These notes follow one small binder as it was altered step by step against a single face of its target, an ABC transporter substrate-binding protein from Pseudomonadota. The structures were all computed models, and the binding outcomes were likewise estimated from predicted interfaces; nothing here has been measured.

The target chain, possibly one domain of a larger protein, was: MTPSSCAISLQGIHYAFAGNTVLNALDLKVESGEVVALLGPSGCGKSTLLKLLAGLLQPQRGEIYFGSQRVASANSMLPPEQRDLGMVFQDYALWPHMSVAQNVDFPLRMRKIPLSERQLRVRTALDRVGLTEMANRKPSDLSGGQQQRVALARAIVAGPQILLFDEPLSNLDSELRETLCREIAGLLRQSGTTAVYVTHDRHEAELLADRIVHLSFGAVSAIRTVTSSSGKST

The starting binder, a 73-residue minibinder, was: MKEKIEELKKRLEKLEKELEDEDPKFLAEIILEEVDSVESAKKLVKMIVGSGGVNVPALSGALESVREIAKEE

Computed backbone of the complex, before any changes:
């Protein structure tokens, strides 16, 4: 793997919806293995930026690179399945008719990974989020925190080069938010996976991120490096 | 929009009958069962993206249609 294959680079990104500019000449680089939190007011472009990274929207100008690979431009883009991403949503987005194990298995099944390898990788992912004993449950039988842990396991099971989080903890009570936030931070630290974490909660950003990026009026308005009293990596 | 969903389902029913592989048929059945509104299309798109995307070339057009329906307000 080359050093540049896991970095994210948005270069001069423009996107408008129904004639209204949402992103305006946005430049942002996330280094390989870096966790960046995106903060900003409602409507500032955070969700649109995630959709562009995920392959759900195409930029009208500019380019997006994952490492040395261009994944999007005004003329073309790779769909989500060709971007090697994991993504975690606020509302979990689990397949309701599938068990916990089946939800986590689905990314591997779609990649046609053999059953014996899939079973091992699913067990490993469930162990990492503390849900091994829940493998046969359906999402409707789970608490919100447990559902989000399933979504997290699903996002990491294929070993993606990039993880995207769209306000993943905002539906949870404060005690559970703190617990899961620390678990996500631990998983990101251990894996070294490049991540973009969208949140309204400054405490989450401070706990998780290497840098906090503020968006305002469709562009980066401020960047701050997170300093930890625990002496983490600096 | 209801018309776009009906056109998607009609095309997908024809395609499903011609599919032989289990995974494309399984996904086609989910789309037929689950997508009946803009909101359900948005939910399906999230489930697909949350799963890391779906790489099933036989359904690429149908999946594109679901994504287009999901963009509606």
């Amino acid at each position: 793997m080359t050093p540049s294959s896991c970095a994210i680079s948005l270069q001069g990104i423009h996107y408008a919806f129904a004639g209204n500019t949402v992103l305006n000449a946005l430049d942002l680089k996330v280094e390989s293995g870096e966790v960046v939190a995106l903060l900003g007011p409602s409507g500032c472009g955070k969700s649109t930026l995630l959709k562009l990274l995920a392959g759900l929207l195409q930029p009208q100008r500019g380019e997006i690179y994952f490492g040395s690979q261009r994944v999007a431009s005004a003329n073309s883009m790779l769909p989500p399945e060709q971007r090697d991403l994991g993504m975690v949503f606020q509302d979990y987005a689990l397949w309701p008719h599938m068990s916990v194990a089946q939800n986590v298995d689905f990314p591997l099944r779609m990649r046609k990974i053999p059953l014996s390898e899939r079973q091992l990788r699913v067990r490993t992912a469930l162990d990492r989020v503390g849900l091994t004993e829940m493998a046969n449950r359906k999402p409707s039988d789970l608490s919100g925190g447990q559902q989000q842990r399933v979504a997290l396991a699903r996002a990491i099971v294929a070993g993606p080069q990039i993880l995207l989080f769209d306000e993943p903890l905002s539906n949870l009570d404060s005690e559970l938010r703190e617990t899961l936030c620390r678990e996500i931070a631990g998983l990101l630290r251990q894996s070294g996976t490049t991540a973009v974490y969208v949140t309204h909660d400054r405490h989450e950003a401070e706990l998780l991120a290497d840098r906090i990026v503020h968006l305002s009026f469709g562009a980066v308005s401020a960047i701050r490096t997170v300093t930890s009293s625990s002496g983490k990596s600096t | 929009m209801k018309e776009k969903i009906e056109e998607l389902k009609k095309r997908l029913e024809k395609l499903e009958k011609e599919l032989e592989d289990e995974d494309p048929k399984f996904l086609a059945e989910i789309i037929l069962e689950e997508v009946d509104s803009v909101e359900s299309a948005k939910k399906l798109v999230k489930m697909i993206v949350g799963s890391g995307g779906v790489n099933v070339p036989a359904l690429s057009g149908a999946l594109e249609s679901v994504r287009e329906i999901a963009k509606e307000e």

The starting design sat on the target mainly through its second and third helices. From helix 2, D23 formed a salt bridge with target R109, F26 lay against M98 and F106, and I30 met W95 and H97. Helix 3 supplied L44, M47 and I48 around W95, V45 on L56, and V49 in a pocket lined by L56, P80, M87 and F89. K46 paired with D91 while resting on F89. At the end of that helix, the backbone of G50 hydrogen-bonded to R154, and S51 hydrogen-bonded to W95. The following loop placed V54 on M110 and N55 on E81, and E73, at the chain's end, touched F17. This design was the first template. Each variant below is compared with the template of its moment, and a variant replaces the template only where the text says so.

The first variant carried N to V at position 55 and R to I at position 67. Due to these replacements, the interaction was predicted to be essentially undisturbed, and the template stayed as it was. In the loop, V55 rested on target E81 just as N55 had. Position 67, on helix 4, had no steady partner before or after. The likely reason for the small effect is that neither site relied on its polar group for a contact.

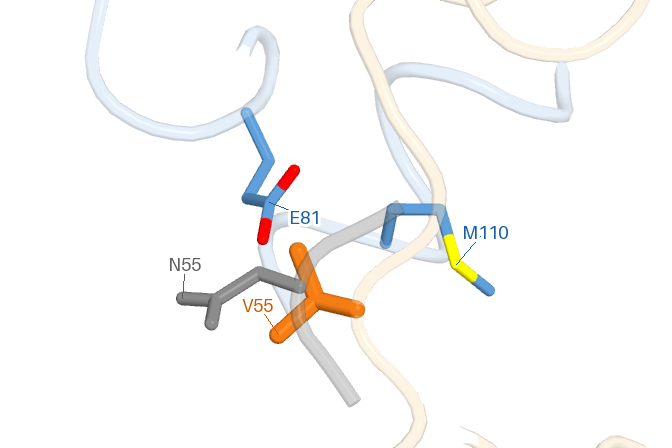
N to V at position 55, in gray and orange, with target residues E81 and M110 in blue. Dashes in these pictures mark polar contacts in a single prediction; the description keeps to bonds found in a majority of the models.

The next variant combined E to I at position 34 with K to F at position 71. Carrying them, the binder was probably a stronger one than the template, and it became the new template. On helix 2, E34 had no steady partner, while I34 made slight contact with H97. On helix 4, K71 had only grazed L56, whereas F71 lay against both L56 and K51. Nearby E33 also gained a hydrogen bond to H97. A plausible reason is the added nonpolar surface, though the pair was tested together and neither replacement can claim the gain.

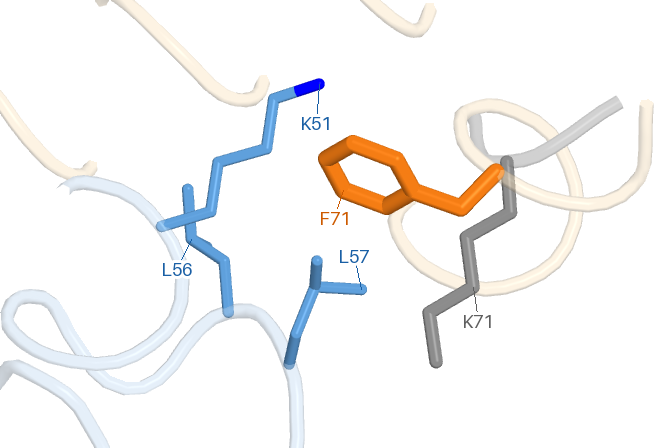
K to F at position 71, near target residues K51, L56 and L57.

R to I at position 67 then returned, this time with E to K at position 73. Introduced into the binder, the pair gave a predicted affinity that was severely compromised, so the template was kept. The model no longer settled on a reliable placement. In the template, R67 had only brushed L56 and E73 had only brushed F17, so the lost contacts do not explain so large a fall. R67I had been harmless in the earlier background, which casts some suspicion on the charge reversal at 73, but does not prove it.

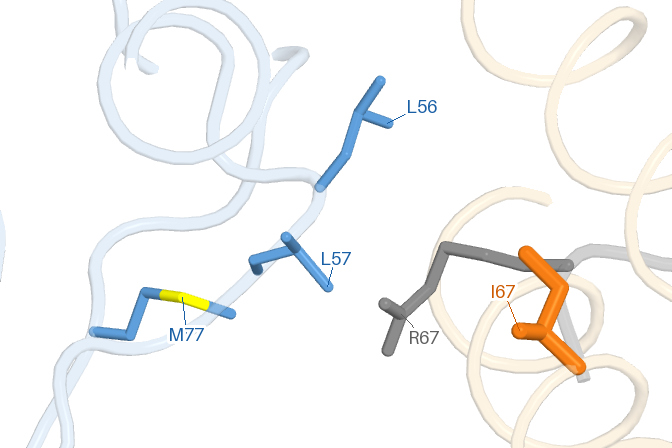
R to I at position 67, near target residues L56, L57 and M77.

Two neighbors at the end of helix 3 changed next: G to Y at position 50 and S to Q at position 51. It is this pair whose consequences for binding were predicted here, and binding worsened greatly; the template stood. G50 had offered its backbone to R154, and S51 had hydrogen-bonded to W95 and R154 while lying against F106. With both replaced, the complex had no dependable arrangement. Both new side chains were larger, so crowding is a reasonable inference, but the variant does not separate them.

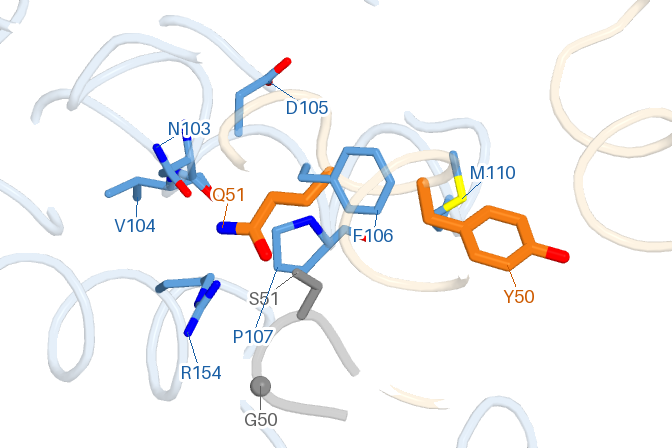
G to Y at position 50 and S to Q at position 51, laid onto the earlier pose near F106, M110 and R154 of the target.

Then came D to Y at position 23 with G to N at position 53. When it came to this pair, predicted binding to the target got worse, and the template was unchanged. Y23 still lay against F106, R109 and M110, but the salt bridge from D23 to R109 was gone. In the loop, N53 gained a hydrogen bond to the backbone of P80, and E33 lost its contacts with H97. The likeliest cost was the missing negative charge opposite R109, which the new loop contact did not make up for.

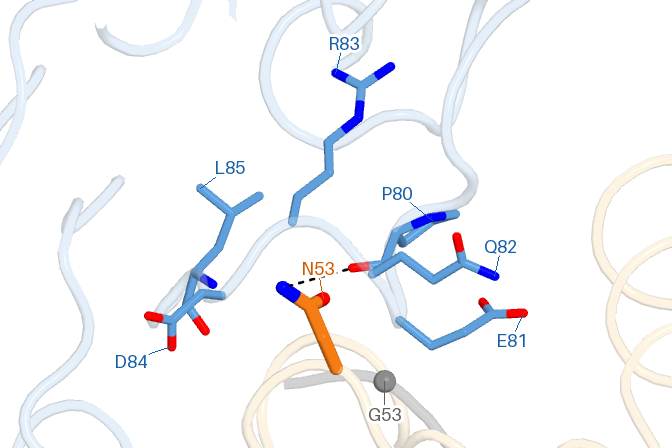
G to N at position 53, beside target residues P80 and E81.

Position 23 was revisited with D to E, together with N to Q at position 55. Relative to the template, these made the predicted interaction neither clearly stronger nor weaker, and the template remained. E23 kept the salt bridge with R109, and Q55 rested on E81. Set beside the previous variant, this suggests that the acidic charge at 23 mattered more than the exact length of its side chain.

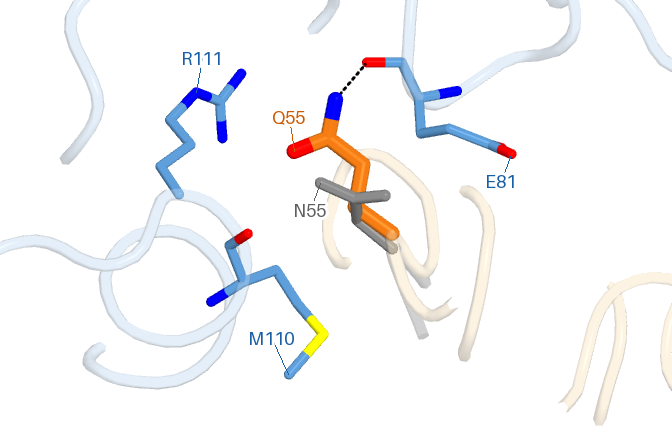
N to Q at position 55, near target residues E81, M110 and R111.

In the following variant, K became F at position 46 and R became Y at position 67. Due to these replacements, the interaction was predicted to be badly undermined, and the template was retained. K46, in the middle of helix 3, had paired with D91 and rested on F89; afterwards the modelled pose could not be trusted. An aromatic ring cannot replace a positive charge facing D91, which may be the reason, although R67Y was also present.

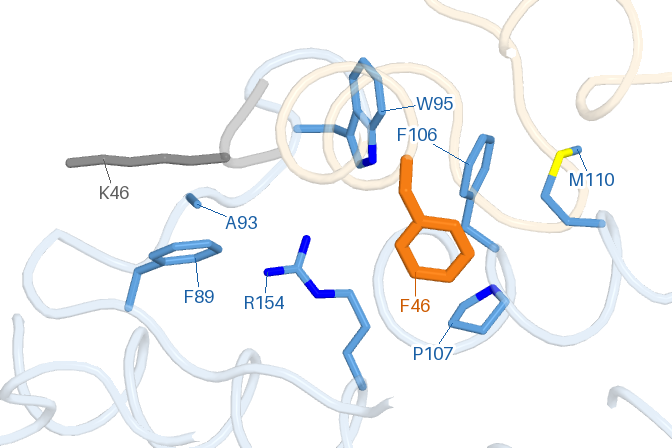
K to F at position 46, laid onto the earlier pose near F89, A93 and W95 of the target.

L to M at position 44 was paired with R to F at position 67. Carrying these, the binder was probably no different from the template, which stayed in place. M44 held the same contact with W95 that L44 had made, one flexible nonpolar side chain standing in for another. F67 lay more firmly on L56, yet F71 lost its contact with K51, so the added ring brought no visible net benefit.

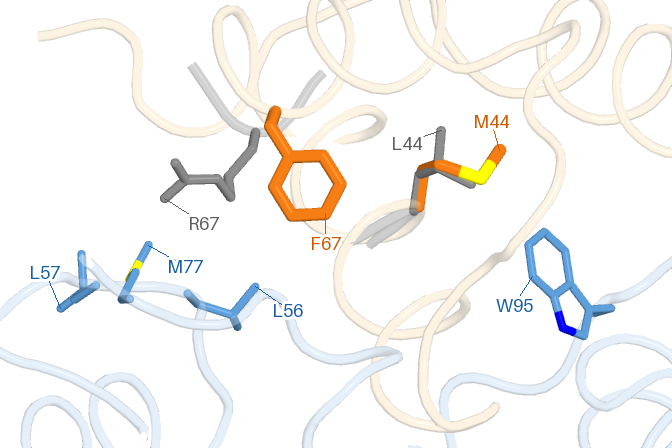
L to M at position 44 and R to F at position 67, near target residues W95, L56 and M77.

The next variant put K back at position 71 in place of F and changed E to Q at position 73. Introduced into the binder, the pair gave a predicted affinity that was conserved, and the template did not change. K71 slipped back to a light touch on L56, and Q73 brushed F17 as E73 had. Losing the F71 contacts cost little here, which hints that E34I mattered more to the earlier gain, unless Q73 was compensating.

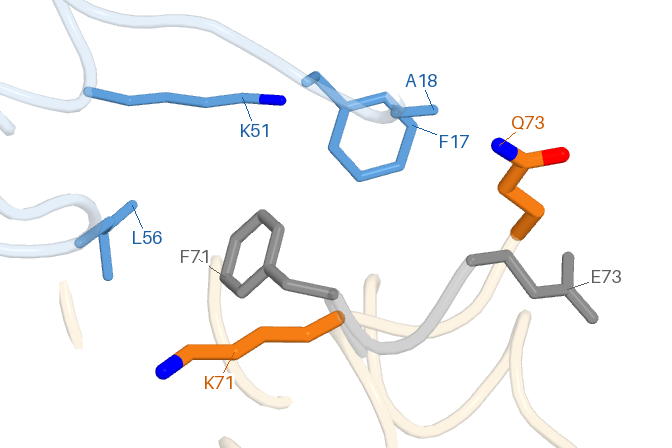
F to K at position 71 and E to Q at position 73, near target residues K51, L56 and F17.

V to M at position 49 came with G to Y at position 50. It is these two whose consequences were predicted next: binding worsened greatly, and the template was kept. V49 had filled the space among L56, P80, M87 and F89, and G50 had held R154 through its backbone. No credible pose remained. Both side chains had grown, so crowding is again a fair guess, and Y50 had now appeared in two failed pairs.

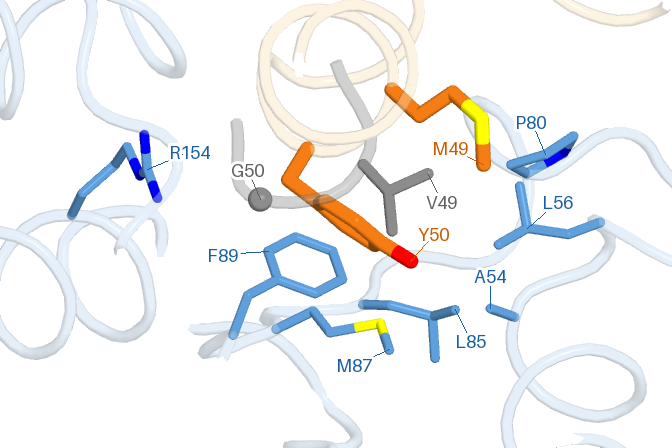
V to M at position 49 and G to Y at position 50, near L56, M87, F89 and R154 of the target.

Next, L became F at position 44 and K became F at position 46. When it came to this pair, predicted binding to the target got far worse, and the template held. L44 had rested on W95, and K46 had again been the partner of D91; the model of the variant was unreliable. Loss of the positive charge at 46 fits both variants carrying K46F, while the effect of F44 by itself stays unknown.

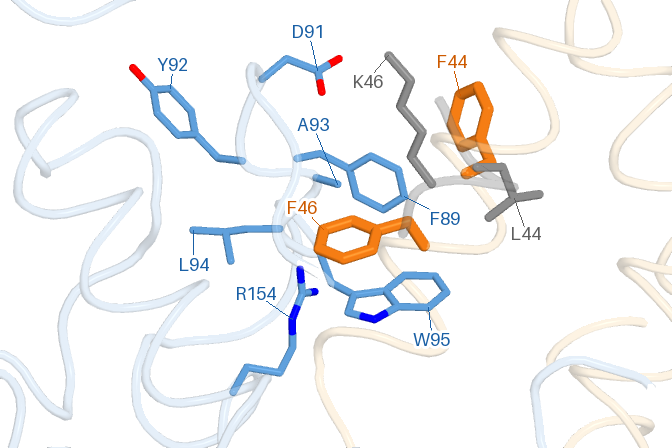
L to F at position 44 and K to F at position 46, laid onto the earlier pose near W95, F89 and D91 of the target.

Position 50 was tested again with G to N, alongside E to I at position 73. Relative to the template, these made the predicted interaction much weaker, so nothing was carried forward. N50 lay against M87, F89 and R154, but the backbone hydrogen bond to R154 was lost, as was the one from S51. I73 still only brushed F17. Even a modest side chain at 50 may therefore have disturbed this close contact.

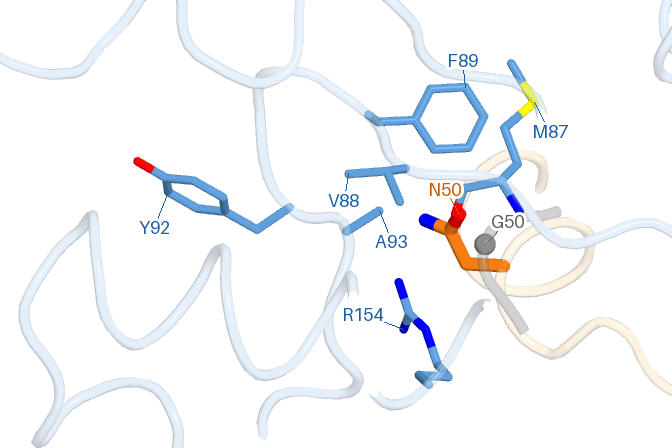
G to N at position 50, near target residues M87, F89 and R154.

On helix 2, I became S at position 30 and E became R at position 33. Due to these replacements, the interaction was predicted to be reinforced, and this variant became the new template. I30 had lain against W95 and H97; S30 kept the contact with W95 and gained a hydrogen bond to H97. R33 still rested on H97, without the hydrogen bond E33 had made. A small polar group beside H97 may have helped, but the two replacements were not separated.

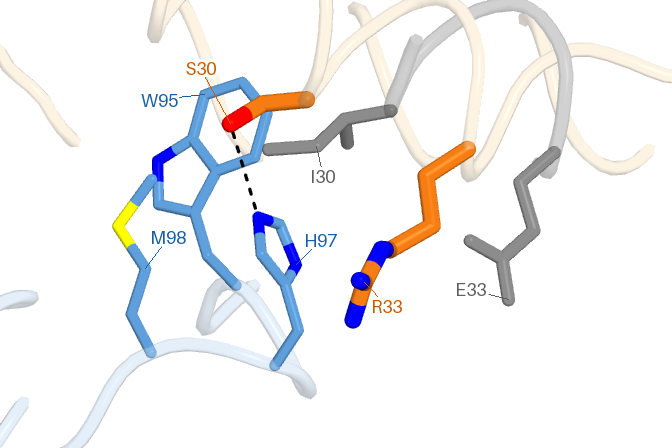
I to S at position 30 and E to R at position 33, near target residues W95, H97 and M98.

The new template then received E to R at position 22 and K to L at position 46. Carrying them, the binder was probably a much weaker one, and the template stayed. E22 had only grazed R109, while K46 had bridged to D91 and rested on F89. The pose was no longer dependable. L46 could offer nonpolar contact but no charge for D91, and R22 put a positive charge near R109; either could have contributed.

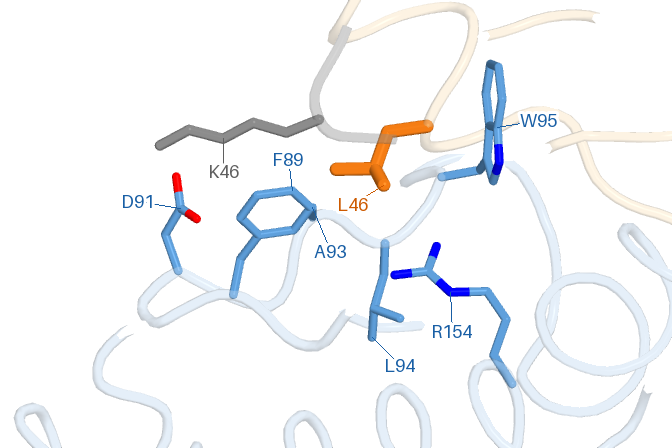
K to L at position 46, laid onto the earlier pose near target residues F89, D91 and W95.

Helix 3 also supplied the next pair, K to F at position 43 and M to I at position 47. Introduced into the binder, they gave a predicted affinity that was improved, and the variant became the template. K43 had no steady partner, whereas F43 lay against A93. I47 kept A93 and W95 and exchanged P96 for L94. More nonpolar contact around A93 is the likely reason, and it came despite the loss of the S51 hydrogen bond to W95. The share of each replacement is unknown.

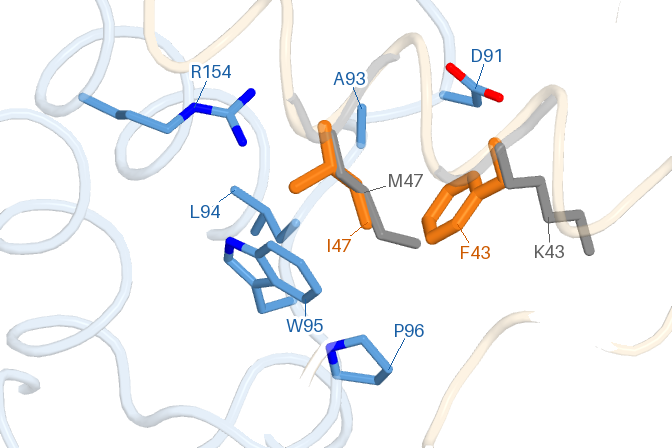
K to F at position 43 and M to I at position 47, near A93, L94 and W95 of the target.

That last variant was the best overall, predicted to be far better than the starting design. It carried E34I, K71F, I30S, E33R, K43F and M47I.

The final binder was: MKEKIEELKKRLEKLEKELEDEDPKFLAESILRIVDSVESAKFLVKIIVGSGGVNVPALSGALESVREIAFEE

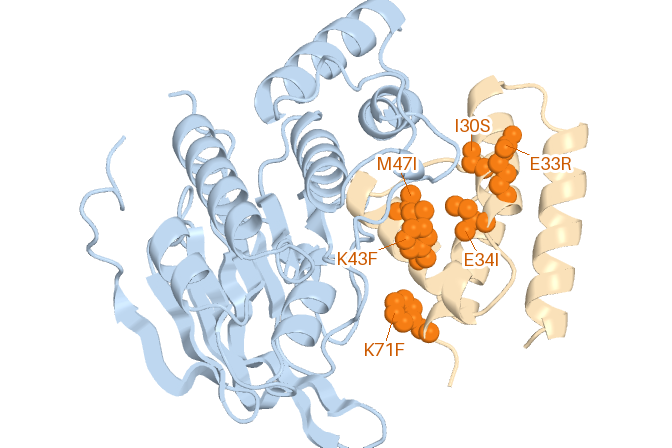
The whole final complex, with the target in pale blue, the binder in pale orange and the side chains that differ from the start as orange spheres.

Taken together, the predictions favor a binder that presents two helices to this face, with a different chemistry at each point. Around W95, A93 and L94, they favor nonpolar side chains at 44 and 47, where L or M served at 44 and I did well at 47, with F at 43 as part of an improved pair. Beside H97, S at 30 and R at 33 came in together with a gain, as did I at 34 with F at 71.

Charge needs matching at two points. Position 23 should stay acidic to face R109: E was tolerated, while Y came with a loss. Position 46 should stay K to face D91, since every variant with F or L there fell sharply, though always with a companion change. Position 50 is best left as G: Y and N both accompanied large losses, again never alone. V at 49 and S at 51 are safest kept, as their only replacements were tested beside Y50.

The edges were more forgiving. N, V and Q at 55 were predicted to perform alike, and position 67 accepted I or F in some pairings without gain. At 73, Q was tolerated, but K is best avoided until it is tested alone.